# Reading a minibinder's interface with a Rieske domain

Our starting design is a 65-residue, four-helix minibinder set against a Rieske domain-containing protein from Hyphomicrobiaceae. Every structure and outcome here is computed; none is measured.

Target: MAIPALPSALANAALDAASMRPQPGDLLVFMIGENQGETIAPSQVEVGARPILAYPMDPVTKTLRDGSRFNIIAVGRLDPSEIEDDTKPLSADGVVAYSAVCTHNGCIITENNDTHHEFVCNCHGSTFDVGNKGKIVVGPATRRLAILPLKLADGNVTVAADFDGRLGPPRE

Starting design: QLSRDDYYFFYSLVRLYQQNPEDRRAIDRVLRRNGFDAAQIEEIMSEDDVDPDALEAYLEELAQQ

In silico complex, binder last:
Amino acid sequence: MAIPALPSALANAALDAASMRPQPGDLLVFMIGENQGETIAPSQVEVGARPILAYPMDPVTKTLRDGSRFNIIAVGRLDPSEIEDDTKPLSADGVVAYSAVCTHNGCIITENNDTHHEFVCNCHGSTFDVGNKGKIVVGPATRRLAILPLKLADGNVTVAADFDGRLGPPRE
Amino acid sequence: QLSRDDYYFFYSLVRLYQQNPEDRRAIDRVLRRNGFDAAQIEEIMSEDDVDPDALEAYLEELAQQ
């Protein structure tokens, strides 16, 4: 085993991991704000609050998956009565997660509205029902947000699988 | 040479900074991770009153270079 090659292989693995899509077992980490870099606890996601922007993180290596803008996640919490039956299995104790990349032109989604179950992209006003797999409510976007399946594991909000749905604006 | 996806990504993060100026370092880090150079970021982030219409015009100008 060559000593110089081992450090290079470890560095390349970390870069590859930062660019990987969300993986089962990942935790969610605050992207911005006073808690930036900390793991998001269920108690920190309040019903009706604006979405929290997050990155997935490998809990073993502590690798933040911030190597792609398509890994930016919008995290919210809904009253269970606002979550449709086919969406509930993808949520964790009312917490839902979606791609933060708007399907219209790729703006990062940062707002909600007074319904408390719709995310709003304030670039052009595209609105998505996050209790119903991110389906379009108001355009100009025409495609739903990809949902990030979650589960509770040891009391933590944890990624259950990669995004369900196509990420970002149309490519054609 | 700023793609349409890069344009709107950058635009939305600058607006996030305007709403949350204490997050400047975190937002700068996100932009740098996504291919924006330090000079582009510094020029826009250092402006006191970032007008959304002026920002959009500036970013469109960059996208056409």

Helix 1 lies along the target's loops, with binder Y8 against N105, C107 and H124, F9 against R69, I72 and I108, and L16 against I32 and T110. Helix 2 covers target M31 and I32, while binder D6 and R33 form salt bridges with R69 and D66, respectively. This design is our first running best.

## Mutant 1

Do L to A at position 16, Q to N at 19, I to L at 41 and P to F at 52 help, hinder or neither?

Prediction: a large hindrance. Binder A16 keeps target T110 but cannot reach I32, and S12 stops packing against target I108. Lost hydrophobic contact is a plausible cause, since the other new residues make no lasting contacts.

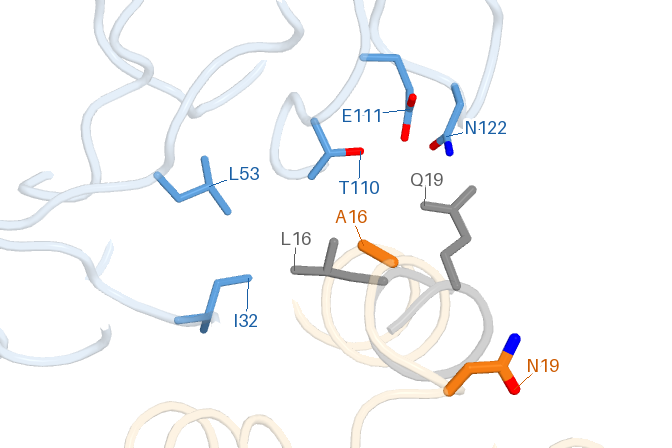
L to A at 16 and Q to N at 19 near target I32, T110 and E111, with old side chains gray, new ones orange and target residues blue. Each close-up shows one of several predicted models, with close polar atoms joined by dashes; only those that persist from model to model count as bonds in the text.

## Mutant 2

Which way does binding move with S to N at position 12 and Q to R at 19?

Prediction: sharply downward. Binder N12 loses serine's hydrogen bond to the target's I108 backbone, and R15 loses its bond to N122. The new R19 pairs with target E111 but also meets the like-charged R50. Either substitution could be responsible.

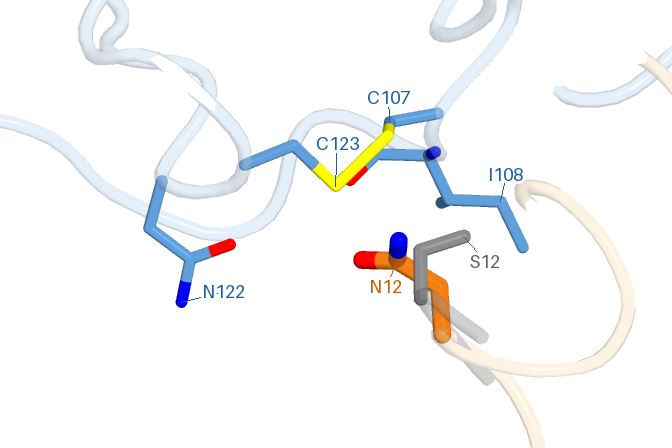
S to N at 12 beside target C107 and I108.

## Mutant 3

Any benefit from F to L at position 9 and Q to A at 19?

Prediction: none, they are a liability. Binder L9 keeps target R69 and I108 but misses I72. Q19 only grazed the target, so the lost ring is the likelier explanation.

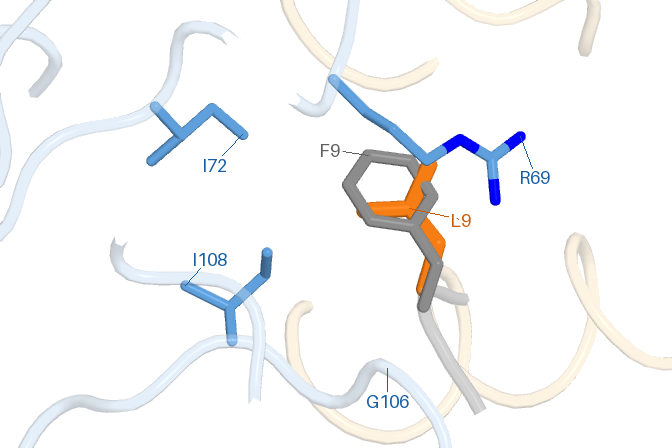
F to L at 9 among target R69, I72 and I108.

## Mutant 4

Do R to T at position 15, L to V at 16, A to G at 26 and R to I at 33 leave binding intact?

Prediction: no, they impair it badly. The binder gives up its hydrogen bond to target N122 and its salt bridge to D66. In a shifted pose, V16 trades target I32 and T110 for L53, and G26 leaves I32.

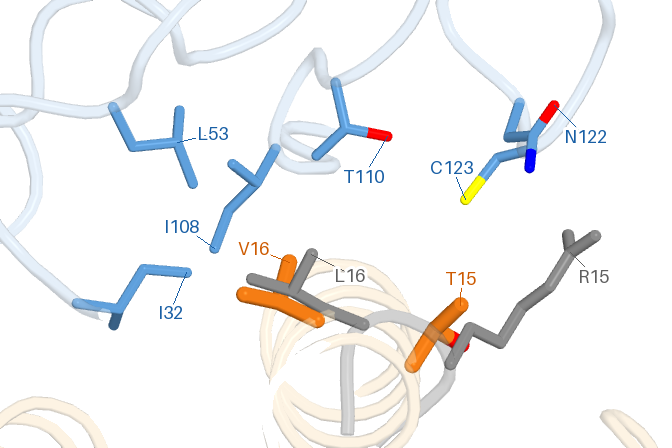
L to V at 16 and R to T at 15 near target I32, T110 and N122.

## Mutant 5

What is the verdict on R to M at position 4 and L to A at 16?

Prediction: a large hindrance. Binder R4 only brushed target N105, whereas A16 gives up both I32 and T110. With mutant 1, this suggests alanine is too small here.

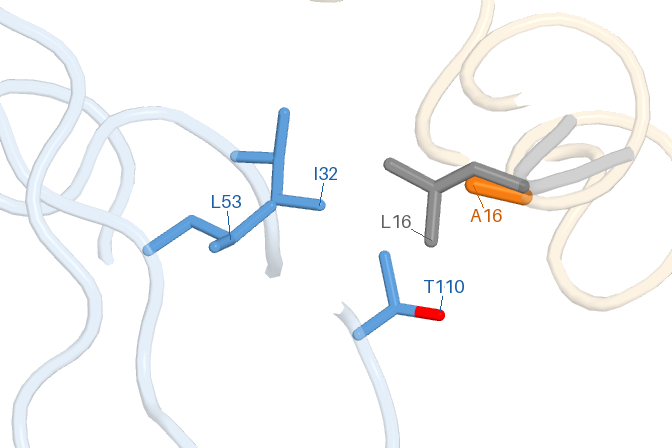
L to A at 16 facing target I32, L53 and T110.

## Mutant 6

Where does binding go with D to N at position 6, F to M at 9, R to K at 15 and L to F at 16?

Prediction: it stays about flat. Binder N6 hydrogen-bonds to target R69 in place of the salt bridge, and K15 lets go of N122. The pose shifts: M9 gains target V101, F16 moves to N122 and C123, and F10 covers R69, I72 and I108. This new packing may offset the losses.

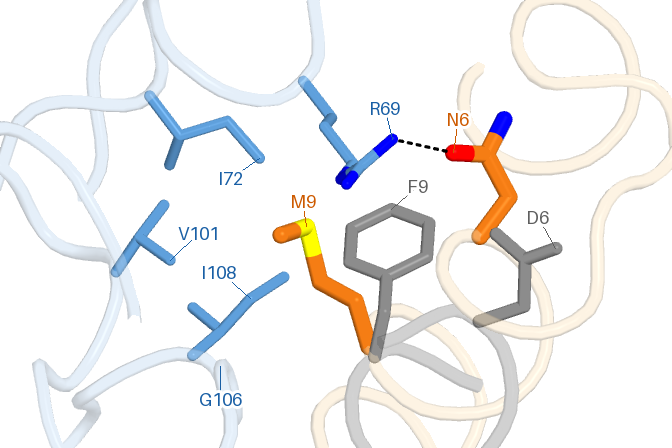
F to M at 9 and D to N at 6 near target R69, V101 and I108.

## Mutant 7

Is anything gained from D to S at position 5, F to V at 9, Q to L at 19 and N to F at 34?

Prediction: no, they are a severe liability. No reliable placement emerges, so the cause is uncertain. Binder D5, F9 and N34 all engaged target R69.

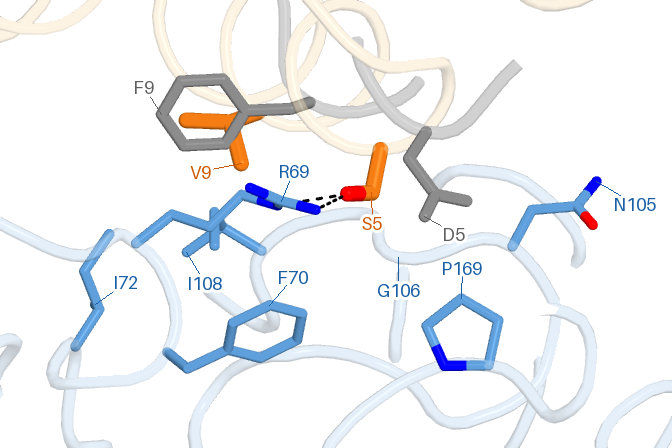
F to V at 9 and D to S at 5 near target R69, I72 and I108.

## Mutant 8

Does binding survive R to E at position 4, D to T at 5, Y to R at 8 and L to K at 13?

Prediction: it suffers heavily, and the pose is uncertain. Charges replace the binder's Y8 ring and the L13 that covered target I108, plausibly a poor match for these packing sites.

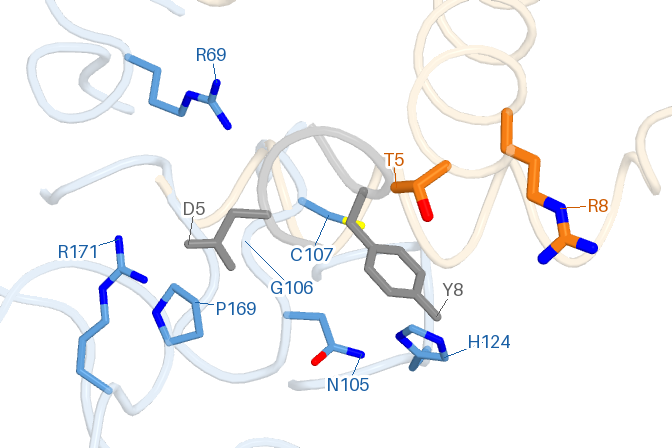
Y to R at 8 and D to T at 5, overlaid on the earlier pose near target R69, N105 and H124.

## Mutant 9

Help, hindrance or neither: D to Q at position 6, Y to I at 8, L to N at 16 and N to Q at 34?

Prediction: a large hindrance, without a trustworthy pose. The binder loses the charge facing target R69, the ring beside H124 and the leucine over I32; their separate costs are unknown.

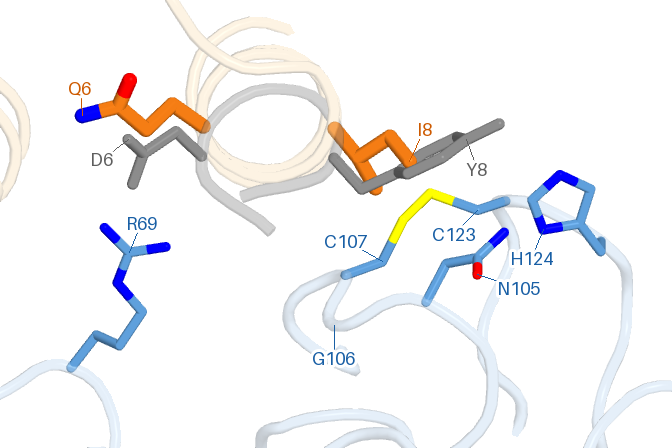
Y to I at 8 and D to Q at 6, overlaid on the earlier pose near target R69, C107 and H124.

## Mutant 10

Which direction follows I to N at position 27 and N to E at 34?

Prediction: steeply downward. Binder E34 forms a salt bridge with target R69 but loses asparagine's bond to its backbone. As the pose shifts, binder D5 and R15 lose hydrogen bonds too. N27 hardly meets the target, though a polar residue there might disturb the binder's core.

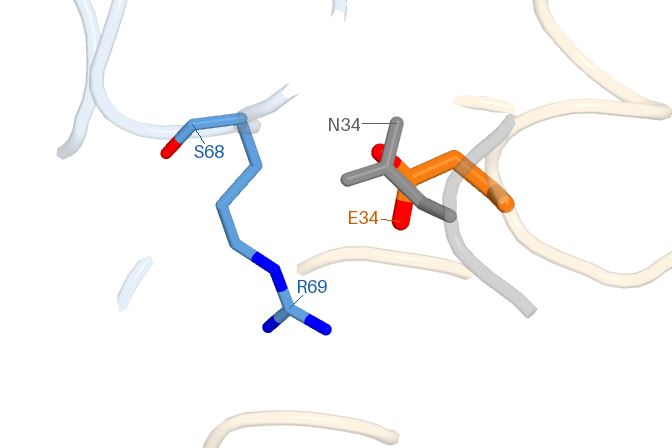
N to E at 34 beside target S68 and R69.

## Mutant 11

Any benefit from D to E at position 5, Y to F at 11, A to V at 26 and E to D at 56?

Prediction: no real benefit or harm. Binder E5 trades a hydrogen bond with target R69 for packing on P169, and F11 keeps C123. V26 adds target Q36 and D56 engages H124, but L16 loses T110.

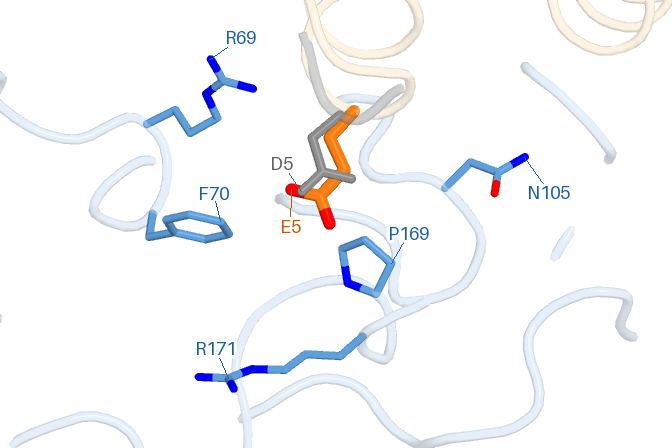
D to E at 5 near target R69 and P169.

## Mutant 12

Do D to E at position 5, Y to F at 11, P to F at 52 and D to A at 53 preserve binding?

Prediction: yes, and they improve it. The pose shifts, with binder E5 against target P169 and F52 taking over C123 from position 11; A53 makes no lasting contact. The new ring may help, though it did not reach the target in mutant 1. All four carry forward into the running best.

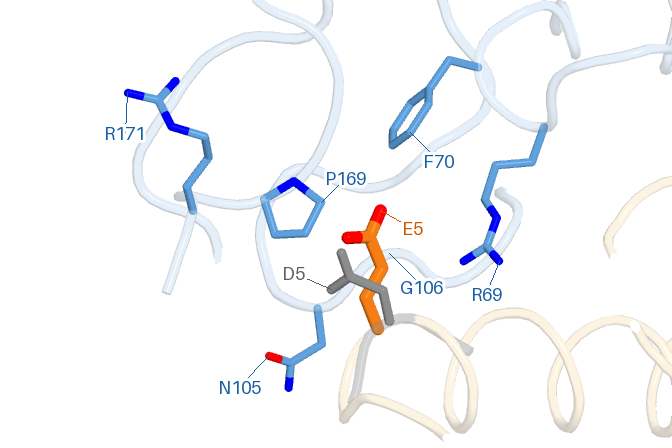
D to E at 5 with target R69, N105 and P169.

## Mutant 13

How should we judge D to V at position 6 and Y to N at 8?

Prediction: a hindrance. Binder V6 cannot form a salt bridge, although E5 takes over target R69 in a shifted pose. N8 hydrogen-bonds to the target's N105 backbone but misses H124, as binder E56 now does too. The ring's reach may matter more than the new bond.

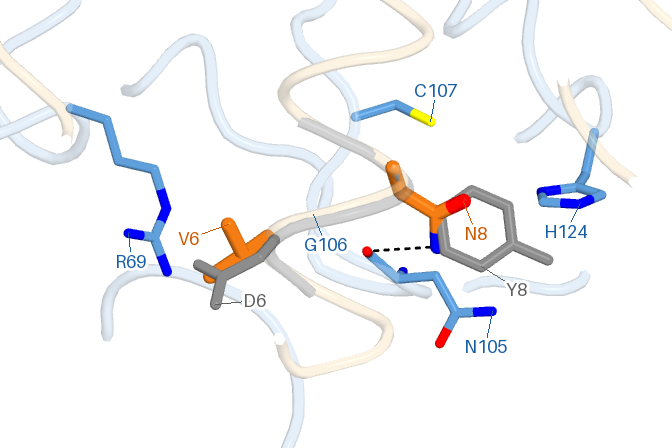
Y to N at 8 and D to V at 6 near target R69, N105 and H124.

## Mutant 14

Which way do E to A at position 43 and E to D at 56 move binding?

Prediction: upward. The shorter binder D56 keeps the hydrogen bond to target H124 and adds packing, while A43 makes no lasting contact. A snugger fit is plausible, though mutant 11 also had D56 without an overall gain. Both substitutions join the running best.

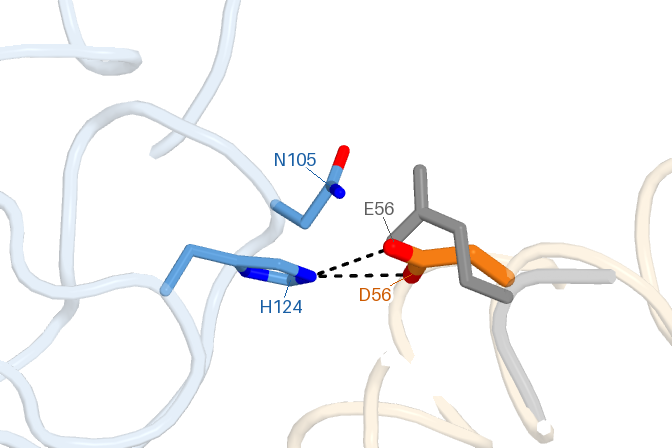
E to D at 56 beside target N105 and H124.

## Mutant 15

Is there a benefit in D to E at position 6, Y to Q at 8, V to Y at 30 and R to Y at 33?

Prediction: none, they are a severe liability, and no dependable pose appears. The binder loses its Y8 ring and the charge opposite target D66, while Y30 might crowd target M31.

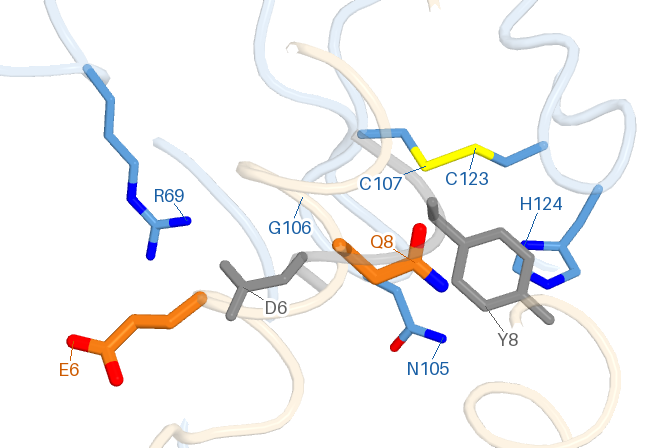
Y to Q at 8 and D to E at 6 near target R69, C107 and H124.

## Mutant 16

Is binding intact after R to I at position 4, L to I at 16, A to D at 26 and D to H at 56?

Prediction: no, it is impaired. Binder I16 keeps target T110 but loses I32, and D26 takes over the G33 backbone bond from binder D23. H56 leaves target H124 for C123, which binder F52 no longer touches.

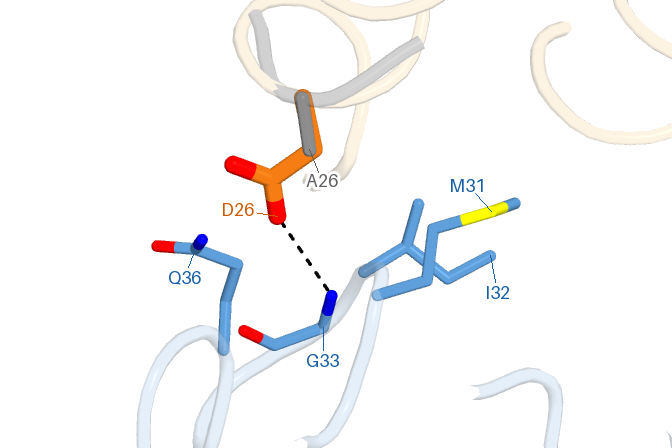
A to D at 26 beside target I32, G33 and Q36.

## Mutant 17

Do F to L at position 10, E to A at 22, I to A at 44 and Q to R at 64 help, hinder or neither?

Prediction: a help. None of these positions holds a target contact before or after. Binder N34 regains packing against target R69, but the contacts do not really explain the gain. All four carry forward.

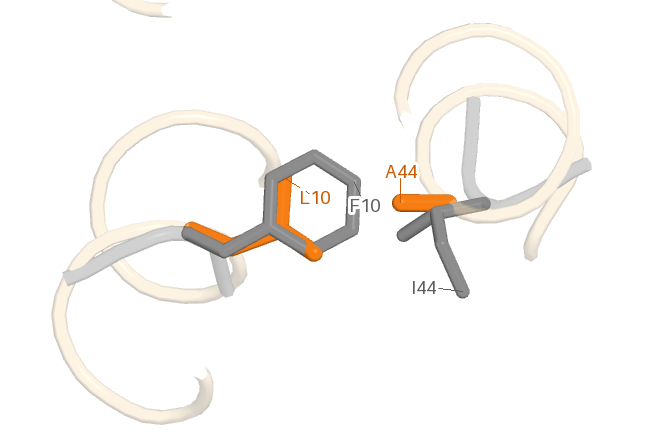
F to L at 10 and I to A at 44, with no target residue close enough to draw.

## What this target wants

Mutant 17, which includes the substitutions of mutants 12 and 14, is the overall best. It has a confidently modelled interface and is predicted to bind far better than the start.

Final design: QLSREDYYFLFSLVRLYQQNPADRRAIDRVLRRNGFDAAQIEAAMSEDDVDFAALDAYLEELARQ

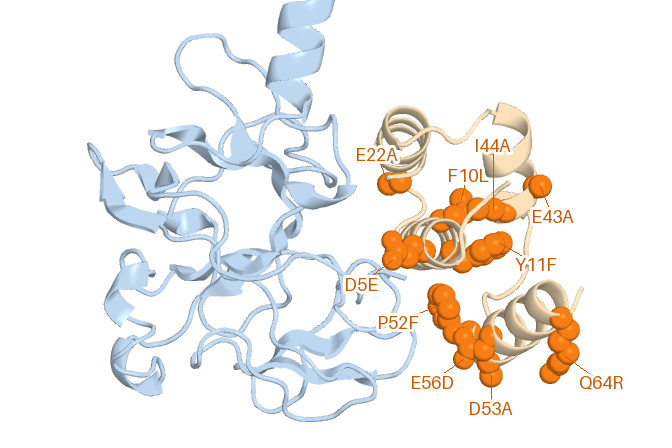
The final complex, target pale blue and binder pale orange, with side chains changed from the start as orange spheres.

The predictions favor keeping helix 1's packing: aromatic Y8 against target N105, C107 and H124, F9 and L13 over I108, and leucine at 16 spanning I32 and T110. Methionine at 9 and phenylalanine at 16 are tolerated together in a shifted pose.

They also favor binder S12 and R15 hydrogen-bonding to the target's I108 and N122 backbone, acidic D6 and neutral N34 at R69, and basic R33 opposite D66. Binder D23, A26 and V30 cover the target's M31 to G33 loop, and helix 4 adds F52 on C123 and D56 on H124.

Since substitutions always come in groups, the cautions are inferences: avoid shrinking 9 or 16, removing the ring at 8, or trading backbone hydrogen bonds for new charge pairs.